Researcher: The target is a TraR/DksA family transcriptional regulator from Myxococcota.

Target sequence: MADKKNTTEASEDLDAFEYEEEAELTREDISRLREKLHAERESVKARIERHMAEAMADTDNLPDEMDIATRQSEQAYILRLADKEKKLLREIDHALGKFERGSYGVCEGTGDPIGLKRLELRPWTRYSIEYKEQLEREKGRHR

Starting nanobody sequence: QVQLVESGGGLVQPGRSLRLSCAASGYIISDDVMAWYRQAPGKQRELVASIDDDGITYYADSVKGRFTISRDNGKNTVYLQMNSLKPEDTAVYYCNVVFGDYWGQGTQVTVSS

Structure prediction before any mutation:
């Protein structure tokens, strides 16, 4: 009876837990984060549509609040949020493209892993915390 | 895990100043829109001020000219300088990461003679 399974390849490469070596993520992590990104993409799109509609609507939400300058300031803020959400949408699409290229979870500044914990909070992020801290030190150039 | 810790609240007389701080850990605040909200007893929580990743600010009309939001990215901290305080400013003040939807526990500000 020679039912010996050849299981030695687990230490080399392509394991059952498919592993993106540069990102240090399992295939399950990558699949879950991709789904999370798709869900976030749809959520952001919905928020952009809502904010744009709110900003473009008549300012007559409650007729008794009649300071036009106040309403214009609020509309400007809503539009700035929508602009930031449009930028976020572009960041999400960029991150989704990284799955196709096999580089998801890799810091674009250093080539090191971004880290699962950071990606679970901000799955669209491009950079590791270490790299962002390095950038802050460089901006704070101080003799 | 993300943690936002507000401090700097207290009891002060009308016309005085307070500076609130919001120290963040587990999140890089320079990547998001940061905001201060407040909630007075019996009222809904309202936006007071915000600062985006480019440093552009927004203020509610009730505080414009008296309050200043700022941040120190090196300390991962957001501030609210509150000048010329009025009894109407009495509230619990909350720090918020806008797109991440994280909130601090709040700090009480009471303006009373």
């Amino acid at each position: 009876m020679a039912d010996k399974k050849n299981t030695t390849e687990a230490s080399e490469d392509l394991d059952a837990f498919e592993y993106e070596e540069e990102a240090e993520l399992t295939r399950e992590d990558i699949s879950r984060l991709r789904e999370k990104l798709h869900a976030e993409r749809e959520s952001v799109k919905a928020r952009i549509e809502r904010h744009m509609a709110e900003a473009m609507a008549d300012t007559d939400n409650l007729p008794d609040e009649m300071d036009i300058a106040t309403r214009q300031s609020e509309q400007a803020y809503i539009l700035r949020l929508a602009d930031k959400e449009k930028k976020l949408l572009r960041e999400i699409d960029h991150a989704l493209g990284k799955f196709e290229r096999g580089s998801y979870g890799v810091c674009e500044g250093t080539g090191d892993p971004i880290g699962l914990k950071r990606l679970e909070l901000r799955p669209w992020t491009r950079y590791s915390i270490e790299y962002k801290e390095q950038l802050e030190r460089e901006k704070g150039r101080h003799r | 895990q993300v943690q936002l810790v507000e401090s700097g609240g207290g009891l002060v007389q009308p016309g005085r100043s307070l500076r609130l701080s919001c120290a963040a850990s587990g999140y890089i605040i320079s990547d998001d829109v940061m905001a201060w909200y407040r909630q007075a007893p019996g009222k809904q929580r309202e936006l007071v001020a915000s600062i985006d990743d480019d440093g552009i600010t927004y203020y509610a009309d009730s505080v414009k000219g008296r309050f200043t939001i700022s941040r120190d990215n090196g300390k991962n901290t957001v501030y609210l300088q509150m000048n010329s305080l009025k009894p109407e400013d009495t509230a619990v003040y909350y720090c918020n990461v806008v797109f991440g939807d994280y909130w601090g526990q709040g700090t009480q500000v009471t303006v009373s003679s």

Modeller: All structures and binding effects here are predicted from modelled interfaces, not measured.

Researcher: What does p.Phe99Leu do in the binder's CDR3?

Modeller: It is computed to be favorable and gives the new parent sequence. Phe99 lies against target Leu81, Lys84 and Glu85, while leucine keeps only Lys84. Binder Val33 also picks up that lysine, and binder Asp31 stops packing against target Arg122. The smaller side chain may fit this helix more easily.

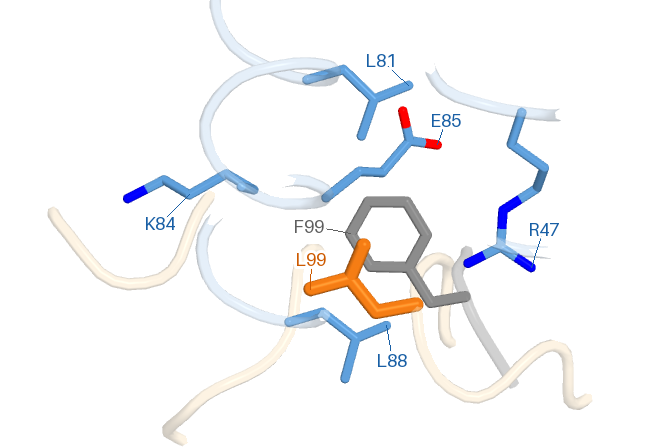
Binder p.Phe99Leu, old side chain gray and new orange, with target Leu81, Lys84 and Glu85 in blue. The close-ups each come from a single predicted structure, whose polar contacts are dashed; the discussion ignores those that don't recur across predictions.

Researcher: And p.Ile28Trp in CDR1?

Modeller: It is expected to be neutral, so the parent sequence stays. Tryptophan keeps isoleucine's contacts with target Ile129 and Lys132 and extends to Glu133, without evident benefit from the extra surface.

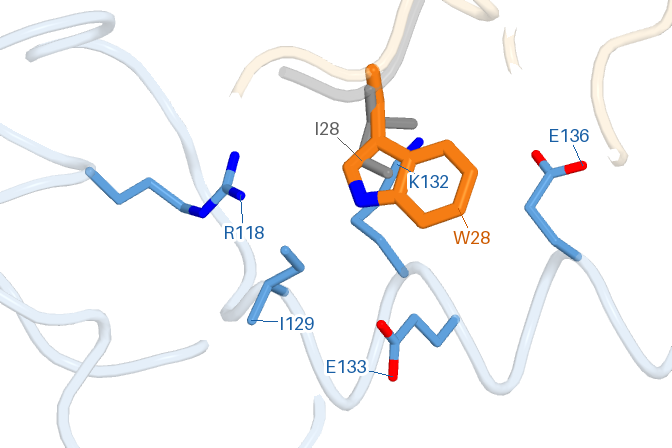
Binder p.Ile28Trp with target Ile129, Lys132 and Glu133.

Researcher: How does p.Ser30Ala + p.Val33Phe + p.Leu99Phe fare, across CDR1 and CDR3?

Modeller: This step is expected to hurt and is dropped. Alanine loses serine's hydrogen bond to target Glu136, while the phenylalanines together spread over target Tyr77, Leu81, Lys84, Glu85 and Leu88. Undoing the leucine substitution plausibly contributes, but the effects cannot be separated.

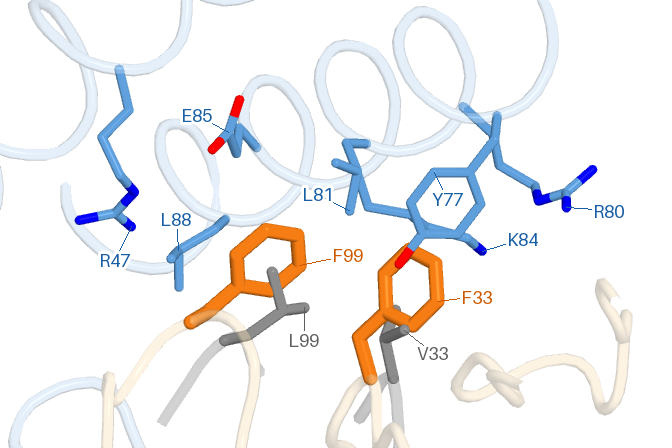
Binder p.Val33Phe + p.Leu99Phe with target Tyr77, Leu81, Lys84, Glu85 and Leu88.

Researcher: What about p.Asp52Val in CDR2?

Modeller: That is computed to be strongly unfavorable, so aspartate stays. Valine still rests against target Lys84 but cannot make aspartate's salt bridge, probably the main cost. Binder Tyr58 also loses target Glu74, and binder Tyr102 loses its hydrogen bond to the target's Leu121 backbone.

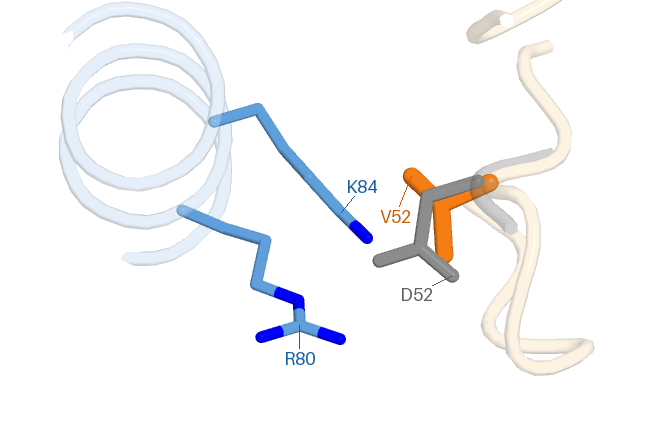
Binder p.Asp52Val with target Arg80 and Lys84.

Researcher: What comes of p.Ser30Arg + p.Val33Leu + p.Ser50Glu, in CDR1 and CDR2?

Modeller: The combination is expected to hurt and is not kept. Binder Arg30 forms salt bridges with target Glu133 and Glu136, and binder Glu50 hydrogen-bonds to target Tyr77. However, the new leucine only grazes target Lys84, where valine packs, and binder Asp53 and Asp54 lose their bridges to that lysine. Those losses may outweigh the new pairings.

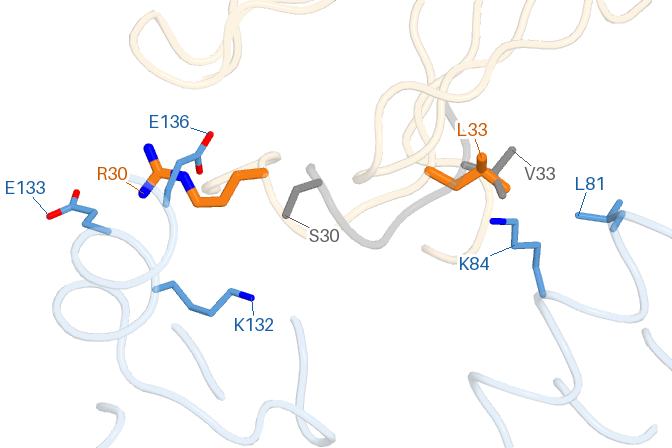
Binder p.Ser30Arg + p.Val33Leu with target Lys84, Glu133 and Glu136.

Researcher: And p.Asp52Glu?

Modeller: It is computed to be unfavorable, leaving the parent sequence unchanged. Glutamate keeps the bridge to target Lys84 and adds one to Arg80, but binder Tyr58 and Asp61 lose target Glu74 and Thr70, respectively. The charge is the same, so the extra length may shift how the binder sits.

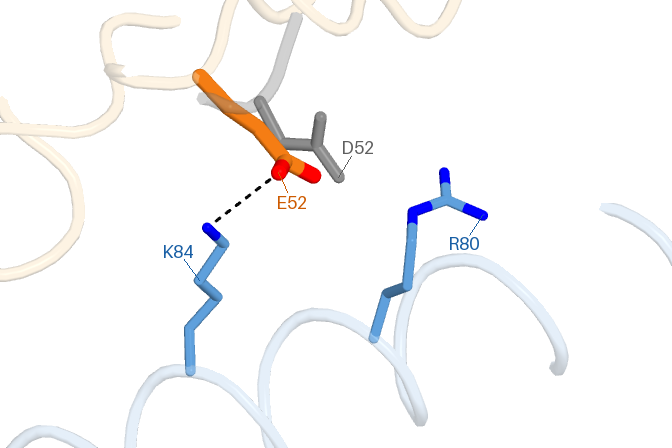
Binder p.Asp52Glu with target Arg80 and Lys84.

Researcher: What does p.Tyr102Ser do in CDR3?

Modeller: It is expected to make little difference and is not adopted. Serine gives up tyrosine's packing against target Leu121 and the hydrogen bond to its backbone, suggesting these contacts are dispensable.

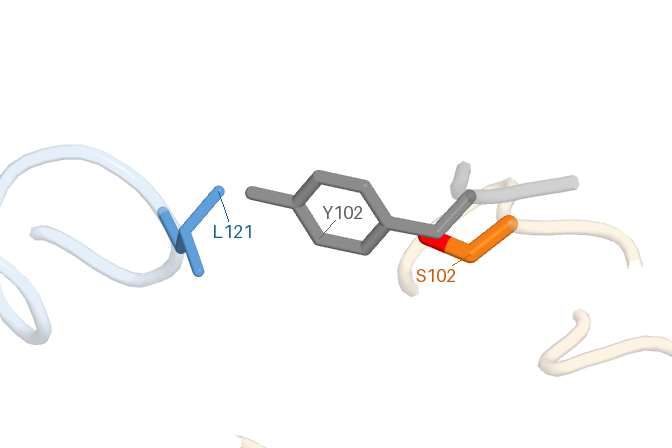
Binder p.Tyr102Ser with target Leu121.

Researcher: How about p.Gly26Ser + p.Ile28Trp + p.Ile29Phe in CDR1?

Modeller: This step is expected to help, and all three enter the parent sequence. Binder Ser26 brushes target Ile129, as glycine does. Tryptophan trades isoleucine's packing against target Ile129 and Lys132 for a glancing contact with Arg122, and binder position 29 has no stable contact before or after. Binder Tyr27 gains target Leu121, so the loop may rearrange, but the contacts do not clearly explain the gain.

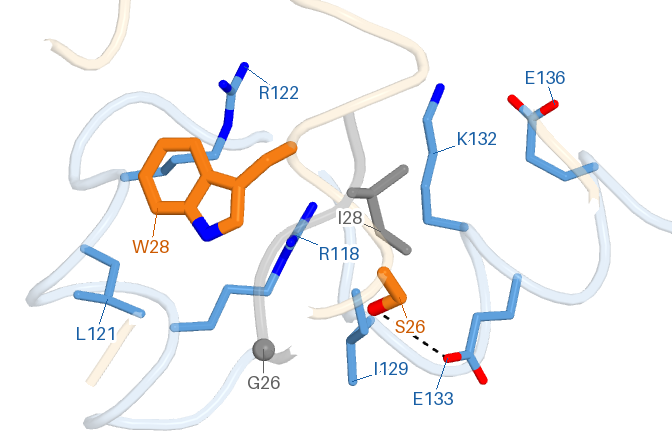
Binder p.Gly26Ser + p.Ile28Trp with target Leu121, Arg122, Ile129 and Lys132.

Researcher: And p.Ile56Gln in CDR2?

Modeller: It is computed to be neutral, so isoleucine stays. Both side chains lie against target Arg80. Binder Ser50 gains a hydrogen bond to target Tyr77, to no apparent advantage.

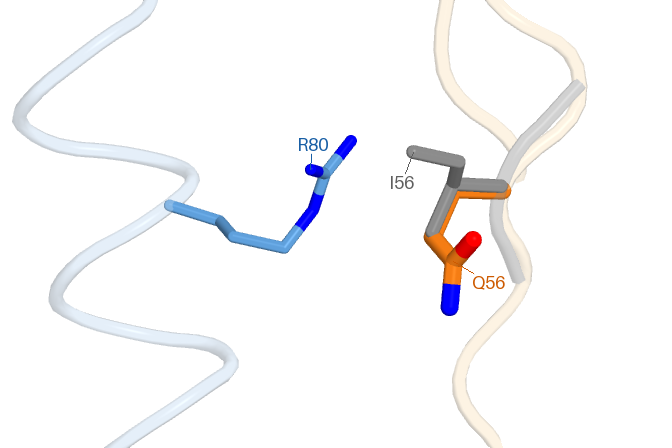
Binder p.Ile56Gln with target Arg80.

Researcher: What about p.Ile56Glu?

Modeller: Little change is expected, and the parent sequence stands. Glutamate also rests against target Arg80 but forms no salt bridge. Placing opposite charges side by side does not guarantee that they pair.

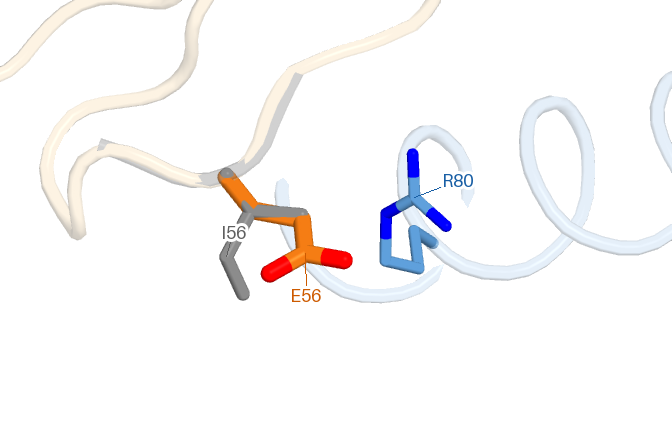
Binder p.Ile56Glu with target Arg80.

Researcher: How does p.Ser50Arg fare in CDR2?

Modeller: That substitution is computed to be unfavorable and is dropped. Arginine retains serine's contact with target Tyr77, yet binder Tyr58 and Asp61 lose target Glu74 and Thr70. Its bulk may push these neighbors off the helix.

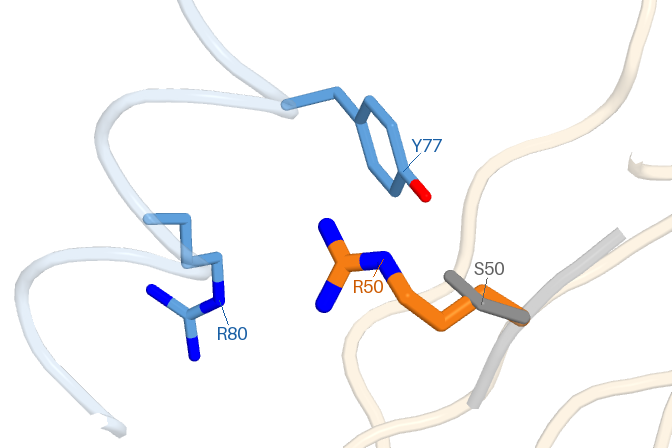
Binder p.Ser50Arg with target Tyr77 and Arg80.

Researcher: And p.Trp28Tyr + p.Asp52Gly + p.Asp54Val?

Modeller: This step is expected to hurt greatly and is discarded. In the parent sequence, Asp52 bridges to target Arg80 and Lys84, and binder Asp54 to the same lysine. The variant cannot be placed reliably, so its contacts are unknown. Removing both acids is a plausible cause, though no substitution is isolated.

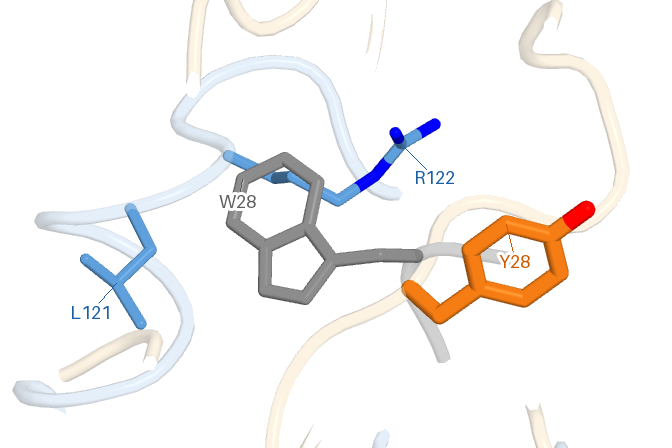
Binder p.Trp28Tyr, laid onto the parent sequence's pose, with target Leu121 and Arg122.

Researcher: What comes of p.Ser26Asn + p.Ser30Asp + p.Ser50Gly?

Modeller: Together they are computed to be unfavorable, so the serines stay. Asparagine still only skims target Ile129. Aspartate exchanges the hydrogen bond to target Glu136 for a salt bridge to Lys132, and glycine, lacking a side chain, nearly loses target Tyr77. Which change costs most is unclear.

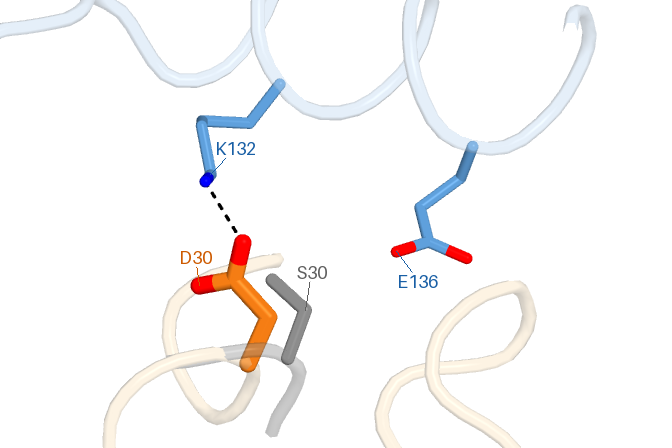
Binder p.Ser30Asp with target Lys132 and Glu136.

Researcher: What does p.Asp53Asn do in CDR2?

Modeller: It is expected to be neutral and is not carried forward. A hydrogen bond replaces the salt bridge to target Lys84, and binder Val33 loses that lysine. The neighboring binder aspartates may supply enough charge.

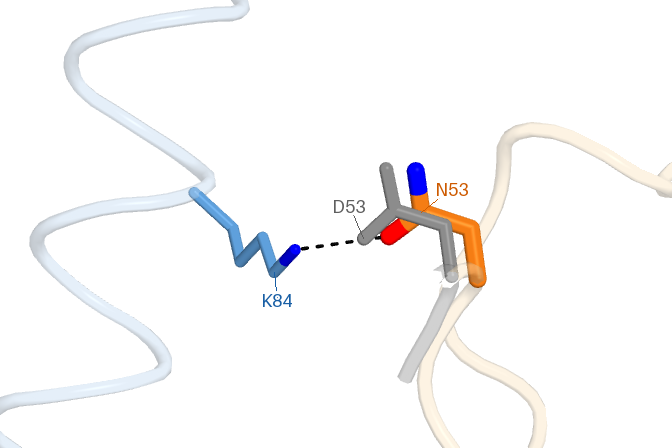
Binder p.Asp53Asn with target Lys84.

Researcher: And p.Ser30Ala alone?

Modeller: Its computed effect is negligible, so serine remains. Without the hydroxyl, the hydrogen bond to target Glu136 disappears, while binder Asp31 gains a bridge to target Arg122. This hints that the phenylalanines explain the earlier combination's cost, although the parent sequence now differs.

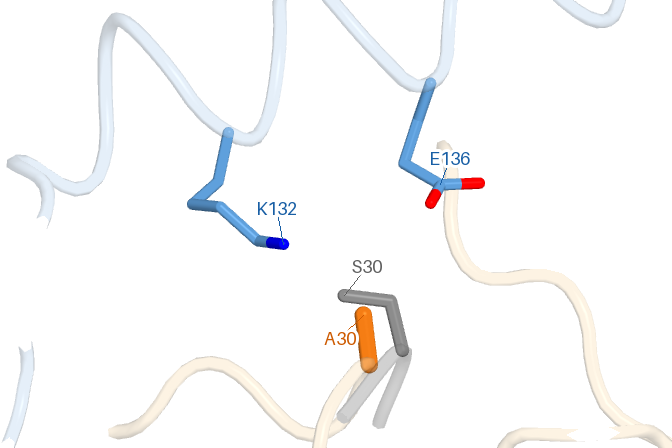
Binder p.Ser30Ala with target Lys132 and Glu136.

Researcher: How about p.Gly100Gln in CDR3?

Modeller: It is expected to help and joins the parent sequence. Glycine scarcely reaches target Trp124, whereas glutamine lies against it, which may explain the gain. Binder Val33 adds target Leu81, and binder Ser50 hydrogen-bonds to target Tyr77, while binder Tyr27 and Tyr102 stop packing against target Arg122 and Leu121, respectively.

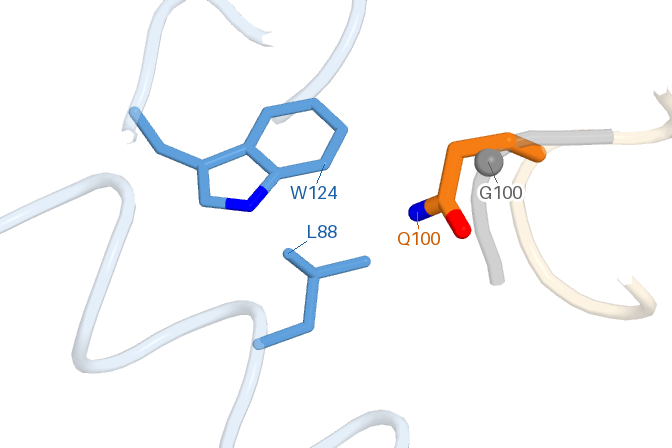
Binder p.Gly100Gln with target Leu88 and Trp124.

Researcher: Which design is best overall?

Modeller: The one carrying p.Gly26Ser + p.Ile28Trp + p.Ile29Phe + p.Phe99Leu + p.Gly100Gln is computed to be far more favorable than the start. In its confidently predicted interface, binder Trp28 lies against target Ile129, Lys132, Glu133 and Glu136.

Final sequence: QVQLVESGGGLVQPGRSLRLSCAASSYWFSDDVMAWYRQAPGKQRELVASIDDDGITYYADSVKGRFTISRDNGKNTVYLQMNSLKPEDTAVYYCNVVLQDYWGQGTQVTVSS

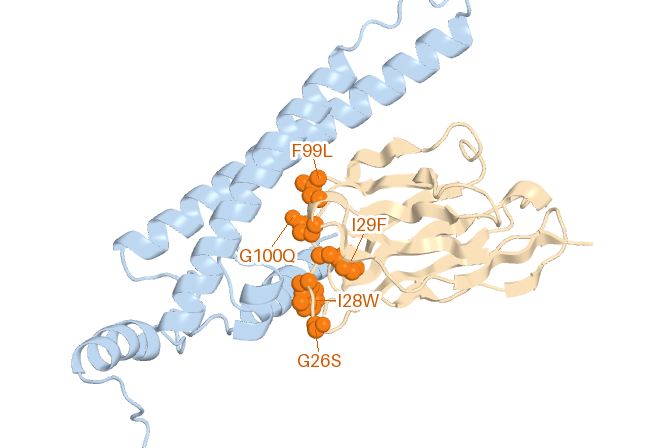
The final complex, target pale blue and binder pale orange, with substituted side chains as orange spheres.

Researcher: What does this target want from a binder?

Modeller: The predictions favor an acidic CDR2 around target Lys84, especially a short aspartate at binder position 52, while position 53 tolerates asparagine. They favor a small serine at binder position 50 against target Tyr77, leucine over phenylalanine at 99, and glutamine at 100 to reach target Trp124. Binder Ser26, Trp28 and Phe29 are supported only as a group, and positions 30, 56 and 102 tolerate the single substitutions tried.

They disfavor a hydrophobic or longer side chain at binder position 52 and arginine at 50. Extra aromatic packing or salt bridges are not reliably expected to help, particularly when existing contacts with the target's Thr70 to Lys84 stretch are lost.